Student: The target is a bacterial glycosyltransferase family 2 protein, with this sequence: MASIIIPAHNEAAVIERTLRTVVPMLAEEDELILVANGCTDDTAGIARRYEPQVRVIETDVASKPHALNLGDQAARSFPRIYLDADIELKPEALPRLKAALQAETYLRPPPTR

The starting nanobody, numbered sequentially along its chain, is: QVQLVESGGGLVQPGGSLRLSCAASGFTVSSYDVGWFRQDPGKEREFVAALFKGGKITAYADSVKGRFTISRDNAKNTLYLQMNNPKPEDTAVYYCARIDVGSEDDPYIPYYYWGQGTQVTVSS

Modelled complex:
Amino acid sequence: MASIIIPAHNEAAVIERTLRTVVPMLAEEDELILVANGCTDDTAGIARRYEPQVRVIETDVASKPHALNLGDQAARSFPRIYLDADIELKPEALPRLKAALQAETYLRPPPTR
Amino acid sequence: QVQLVESGGGLVQPGGSLRLSCAASGFTVSSYDVGWFRQDPGKEREFVAALFKGGKITAYADSVKGRFTISRDNAKNTLYLQMNNPKPEDTAVYYCARIDVGSEDDPYIPYYYWGQGTQVTVSS
């Protein structure tokens, strides 16, 4: 279970690619929140095509810290995972990221090549 | 040899600030997933914050969100945890870790290289 937050400022050229990659990797209990901050392009409009899987928040303030705060206020789950809007993720990357956040007290060497 | 050495722990007042450092050797911090974890005596080690390779993904636990910030300095090959507005419940041993999420054969099993830990105590 996680809340994924994407702050986006004028990312219309790339945001659909990012969402097409991320949305299929969401588990049922995950949520994805995109905050379009101070956008003058169609970033928010493109992102709204992915509702309800993507929750879209708009603000006139072009500030990444403000966008992250709005995303956090809307988010309901932890951990909080913050993705840049232009991220290129490999298939299965989100489950692998979530696995990395589980603590283990044991150290195991990498597999031998 | 992969090695992580934490420093900067100590006593801090509630509402103050403290910055933990993790000097890495044997690997380049920017090329691997790295993070901070913490542990109370008798409890399991818990996630605090992570910075994923490439620098475009960060993650935070509920207990520290909005107060702690993970960052790195590539020139110094060092990972940081900035602890603002610490609370008594943040008292713990803090560990820096390199996180290797498994190979093609076991892609969801994490492997950790741990530092020795640094004690942070938040007085009341």

How does it sit?

Tutor: Every structure and binding outcome here is computed, not measured. The binder's Lys56, Thr58 and Tyr60 form backbone hydrogen bonds with target Asp84, Tyr82 and Arg80, along a strand. In CDR2, Phe52, Ile57 and Ala59 cover a hydrophobic target patch that includes Ile81, Leu83, Leu97 and Leu101. CDR3 meets the target around Arg96, Ala100 and Arg108.

Student: If we introduce phenylalanine in place of Tyr108 and leucine in place of Tyr112, should the binder improve?

Tutor: No, expect a steep decline. Tyr108 hydrogen-bonds to target Glu92, which phenylalanine cannot do, and Tyr112 rests against target Ala103. The mutant has no reliable placement, and the two effects can't be separated.

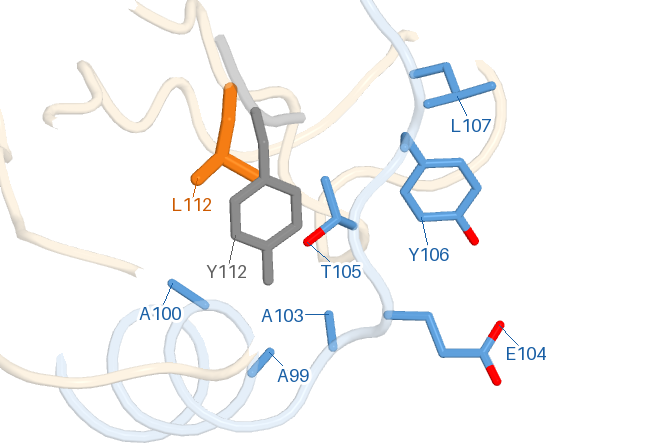
Leucine in place of Tyr112 near target Ala100 and Ala103, with the old side chain gray, the new one orange and the target blue. Only one of the repeated predictions is pictured each time, with dashes for its possible hydrogen bonds; the description keeps to bonds found in a majority of the models.

Student: Is binding lost with asparagine in place of Ile57?

Tutor: Yes, predicted binding falls sharply, with no dependable pose. Ile57 nestles among target Leu83, Ile87 and Leu97, where a polar amide probably sheds water without finding hydrogen-bond partners.

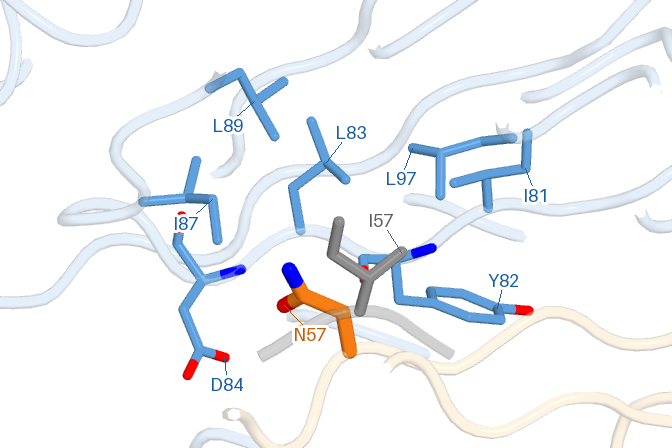
Asparagine in place of Ile57, overlaid on the earlier pose, by target Leu83, Ile87 and Leu97.

Student: Were the binder to carry asparagine in place of Arg98 and glutamate in place of Asp106, how would it fare?

Tutor: Likely far worse than the start, with no clear docking. Neither original residue steadily touches the target, so contacts don't explain it.

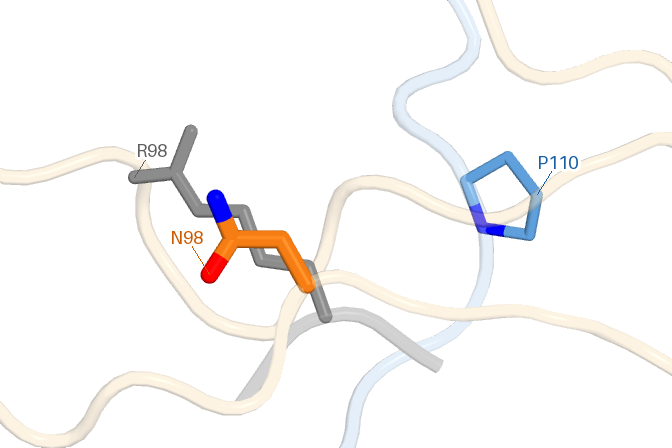
Asparagine in place of Arg98, with target Pro110.

Student: If leucine in place of Ser103 and glutamine in place of Tyr111 were the only differences, would binding stay the same?

Tutor: Yes, it is predicted to stay about level, so the starting design stands. Position 103 has no steady contact either way. Tyr111 lies against target Arg108, while glutamine only grazes that residue and target Pro111, suggesting the ring is dispensable.

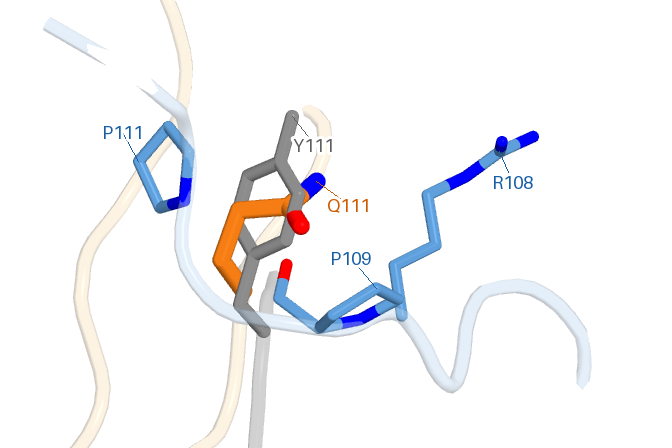
Glutamine in place of Tyr111, near target Arg108 and Pro111.

Student: Should we expect improvement from valine in place of Ala59 and phenylalanine in place of Tyr108?

Tutor: Yes, a large one is expected, making this the best design so far. Valine keeps alanine's contacts with target Ile81 and Leu101 and adds Pro79. Phenylalanine gives up the bond to target Glu92 but stays against Pro95 and Arg96. Elsewhere, binder Lys53 reaches target Leu89, while binder Phe37 and Val101 leave target Ala103 and Ala100. Fuller hydrophobic packing by valine is plausible, though neither mutation is tested alone.

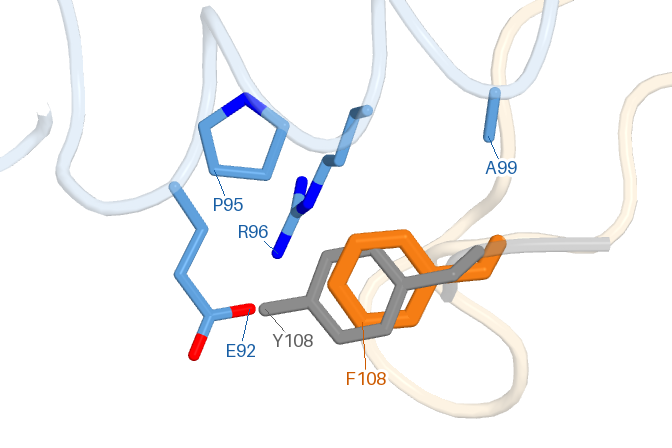
Phenylalanine in place of Tyr108, by target Glu92, Pro95 and Arg96.

Student: Building on that, is binding lost with isoleucine in place of Phe108 and glycine in place of Tyr111?

Tutor: Yes, computed binding drops heavily, leaving no trustworthy pose. One ring lies on target Pro95 and Arg96, and the other now hydrogen-bonds to target Arg108. Removing both may leave CDR3 poorly supported.

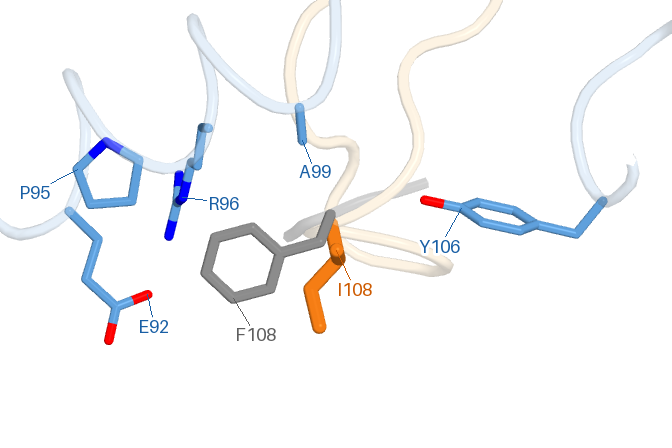
Isoleucine in place of Phe108, overlaid on the earlier pose, near target Pro95 and Arg96.

Student: How would the binder fare with glycine in place of Pro107?

Tutor: Likely worse than the best design so far. Proline touches target Arg96, whereas glycine holds no steady contact and may loosen the loop. Target Ala100 trades binder Pro110 for Phe52, Ile99 and Val101, and binder Lys53 loses target Leu89.

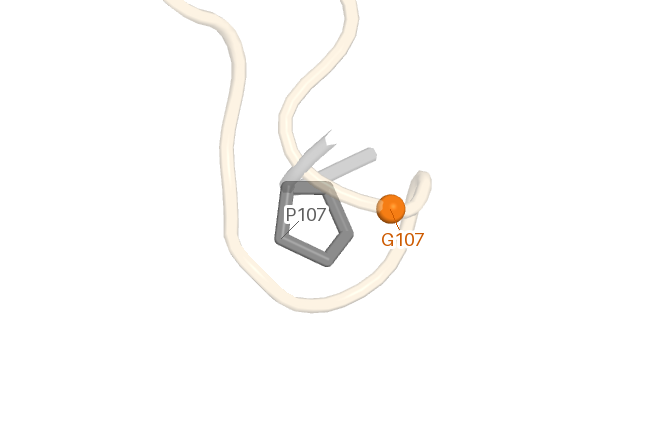
Glycine in place of Pro107, with the old binder overlaid on the new pose and no target residue close enough to draw.

Student: With leucine in place of Ile109 and asparagine in place of Tyr111, would binding remain the same?

Tutor: No, it is predicted to decrease greatly, and the placement becomes uncertain. Tyrosine's packing and hydrogen bond with target Arg108 are removed. Ile109 has no steady contact, but might help shape the loop.

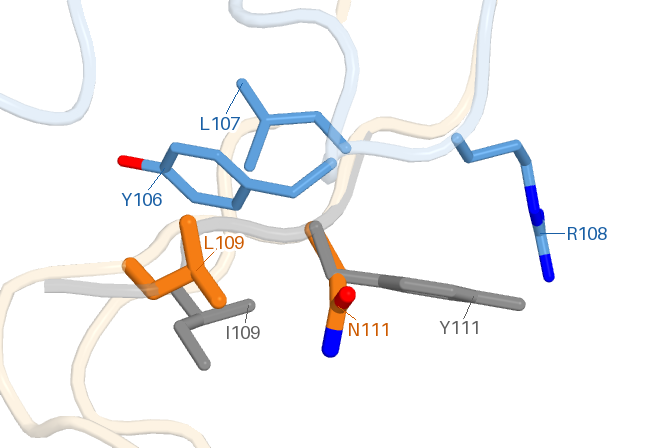
Leucine in place of Ile109 and asparagine in place of Tyr111, overlaid on the earlier pose, near target Tyr106 and Arg108.

Student: If we introduce arginine in place of Tyr112, should the binder improve?

Tutor: No, expect a severe decline, without a convincing pose. Tyr112 now hydrogen-bonds to the backbone of target Ala100. A flexible, charged arginine probably can't replace a hydroxyl held on a rigid ring.

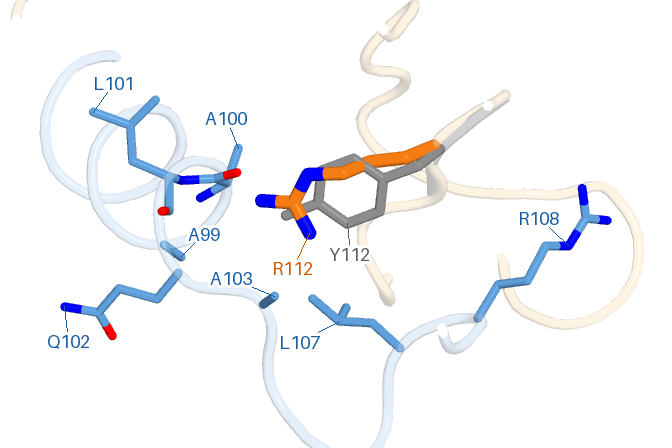
Arginine in place of Tyr112, overlaid on the earlier pose, near target Ala100 and Ala103.

Student: Is binding lost with isoleucine in place of Phe108 and tryptophan in place of Pro110?

Tutor: Yes, modelled binding is much weaker, with no settled arrangement. Pro110 sits against target Ala100, where tryptophan may be too bulky, but losing the ring on target Pro95 and Arg96 could matter too.

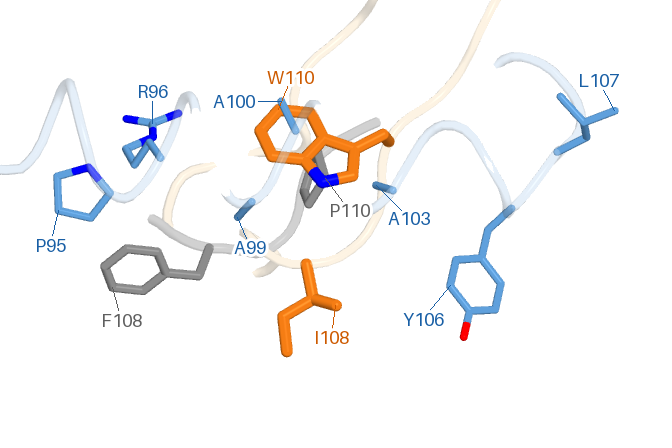
Isoleucine in place of Phe108 and tryptophan in place of Pro110, near target Arg96 and Ala100.

Student: Were it to carry valine in place of Ile57 and leucine in place of Pro110, how would it compare?

Tutor: Likely far worse, and it can't be placed reliably. Valine may underfill the space among target Leu83, Ile87 and Leu97, while leucine removes proline's rigidity beside target Ala100. Either could be responsible.

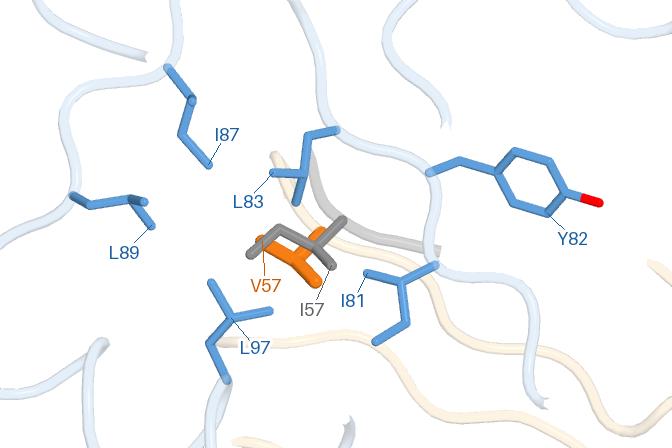
Valine in place of Ile57, by target Leu83, Ile87 and Leu97.

Student: If tyrosine in place of Val59 were the only difference, would binding hold steady?

Tutor: No, expect a large decrease and no credible pose. Valine fits against target Pro79, Ile81 and Leu101, right beside the paired backbones. Tyrosine is probably too big there.

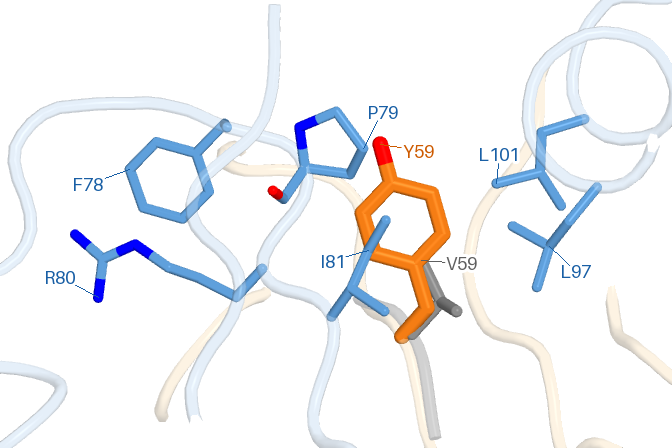
Tyrosine in place of Val59, overlaid on the earlier pose, by target Pro79, Ile81 and Leu101.

Student: Should we expect improvement with arginine in place of Tyr111?

Tutor: Yes, improvement is expected, and this becomes the best design so far. Tyrosine's packing and hydrogen bond with target Arg108 disappear, and the new arginine finds no steady partner, so the contacts leave the gain unexplained.

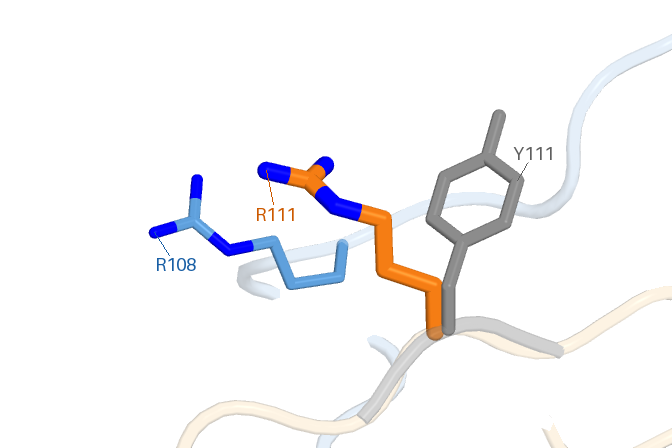
Arginine in place of Tyr111, with target Arg108.

Student: From there, is binding lost with tryptophan in place of Val101 and valine in place of Tyr112?

Tutor: Yes, predicted binding plunges, and the docking is unresolved. Tryptophan may crowd target Arg96, which Val101 touches. Tyr112 contacts target Ala103 and bonds to Ala100, and valine's side chain cannot make that bond.

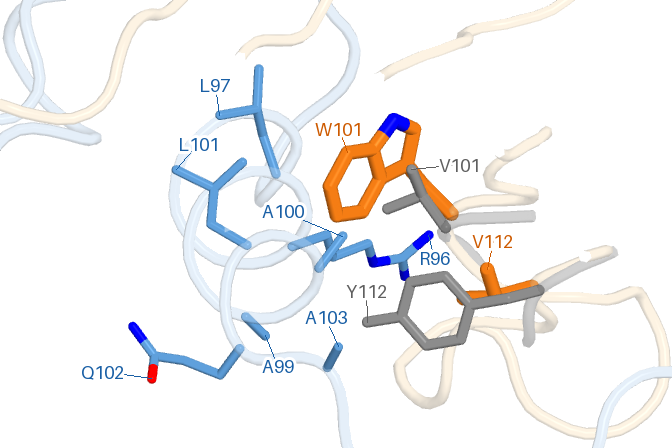
Tryptophan in place of Val101 and valine in place of Tyr112, overlaid on the earlier pose, near target Arg96 and Ala100.

Student: How would it fare with tryptophan in place of Phe52 and tyrosine in place of Phe108?

Tutor: Likely much worse, with no dependable placement. Phe52 lies on target Leu97 and Leu101, where a double ring may not fit. Phe108, against target Glu92 and Arg96, changes too, so the cause isn't isolated.

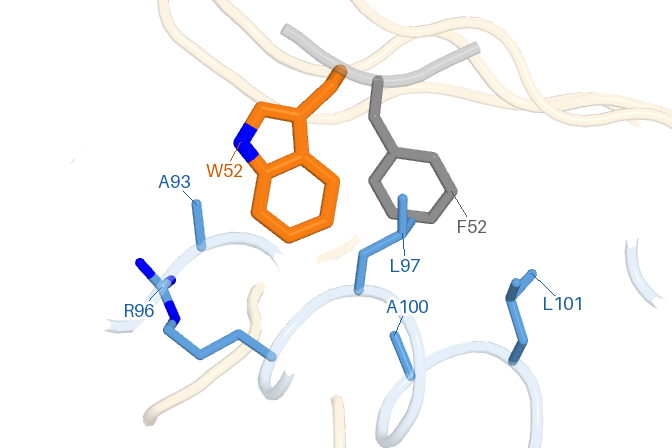
Tryptophan in place of Phe52, by target Leu97 and Leu101.

Student: Would binding remain the same with glycine in place of Pro107 and valine in place of Ile109?

Tutor: No, it is computed to fall a long way. The originals just brush target Arg96 and Arg108, and their replacements make no steady contact. Binder Lys53 also loses target Ile87 and Leu89, binder Thr58 stops packing against target Tyr82, and binder Lys65 nears the like-charged target Arg80. The CDR3 changes seem to disturb the wider interface.

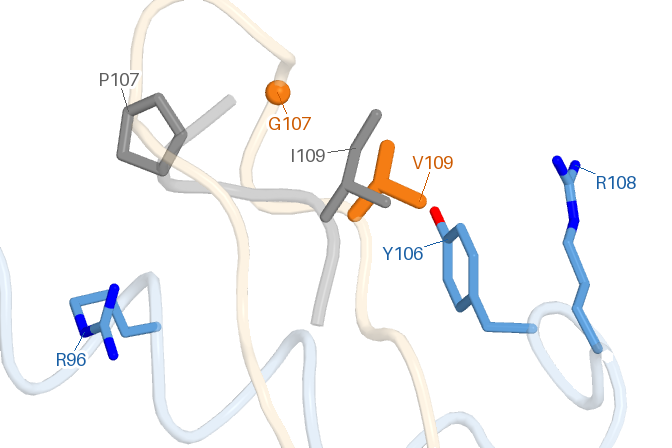
Glycine in place of Pro107 and valine in place of Ile109, with target Arg96 and Arg108.

Student: If we introduce glycine in place of Pro107 and tyrosine in place of Phe108, should the binder improve?

Tutor: Yes, expect improvement, and both mutations are kept. Glycine drops proline's faint touch on target Arg96, while tyrosine stays on that arginine but leaves target Glu92. Binder Arg45 and Ile109 gain target Tyr106 and Pro111, though binder Lys53 loses target Ile87. Since this glycine fares worse in the earlier mutants, its effect apparently depends on its neighbours.

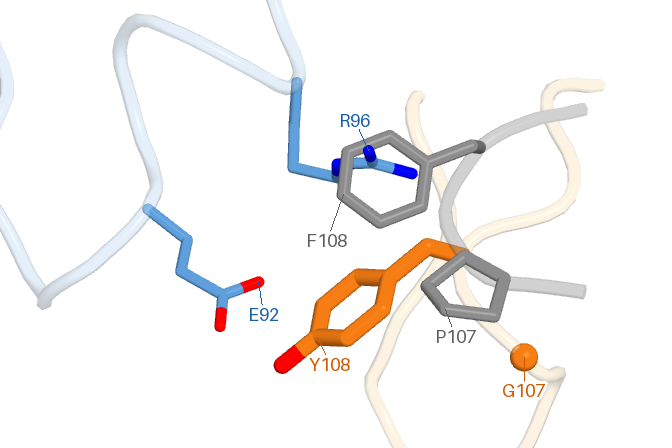
Glycine in place of Pro107 and tyrosine in place of Phe108, with the old binder overlaid on the new pose, near target Glu92 and Arg96.

Student: Is binding lost with tyrosine in place of Phe52 and phenylalanine in place of Tyr112?

Tutor: Yes, a large decline is predicted. Tyr52 still meets target Leu97 and Leu101, but brings a hydroxyl to that greasy surface. Phe112 stays against target Thr105 and Tyr106, but loses the bond to Ala100's backbone. Either change could be costly. Binder Val59 also gains target Leu97, while binder Ile109 loses target Pro111.

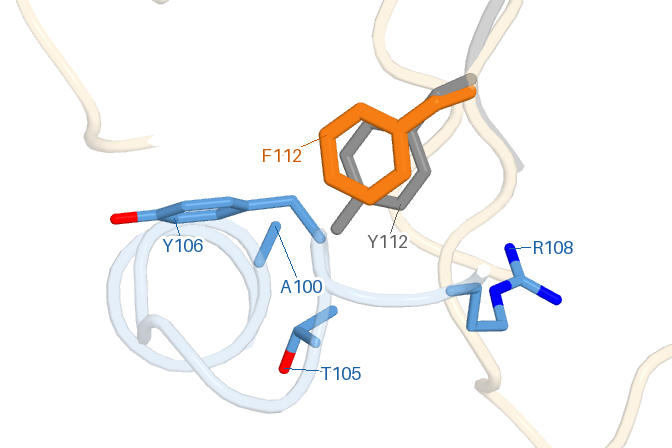
Phenylalanine in place of Tyr112, by target Ala100, Thr105 and Tyr106.

Student: Which design is best overall?

Tutor: The one with valine in place of Ala59, glycine in place of Pro107 and arginine in place of Tyr111, with Tyr108 restored. Its interface is confidently modelled, and it is predicted to bind far better than the start: QVQLVESGGGLVQPGGSLRLSCAASGFTVSSYDVGWFRQDPGKEREFVAALFKGGKITVYADSVKGRFTISRDNAKNTLYLQMNNPKPEDTAVYYCARIDVGSEDDGYIPRYYWGQGTQVTVSS

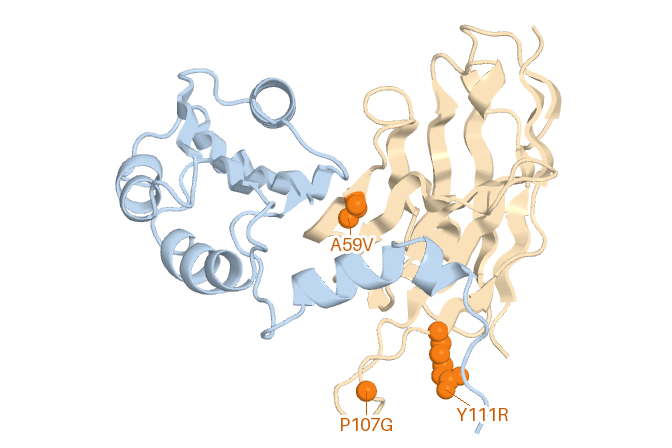
The final complex, with the target pale blue, the binder pale orange and side chains that differ from the start as orange spheres.

Student: So what does this target want from a binder?

Tutor: The predictions favor backbone pairing through binder positions 56, 58 and 60, flanked by salt bridges from Lys56 and Lys65 to target Asp86 and Asp72. For the hydrophobic patch, they favor closely sized nonpolar side chains: the binder's Phe52, Ile57 and Val59. In CDR3, they favor an aromatic ring at 108 against target Arg96, proline at 110, and tyrosine at 112, bonding to target Ala100 and joining framework residues around target Tyr106. Arginine suits binder position 111, for unclear reasons. They argue against polarity at 57, a large ring at 59 and replacing Tyr112 and, less certainly because those mutations come in pairs, against enlarging Phe52 or Pro110.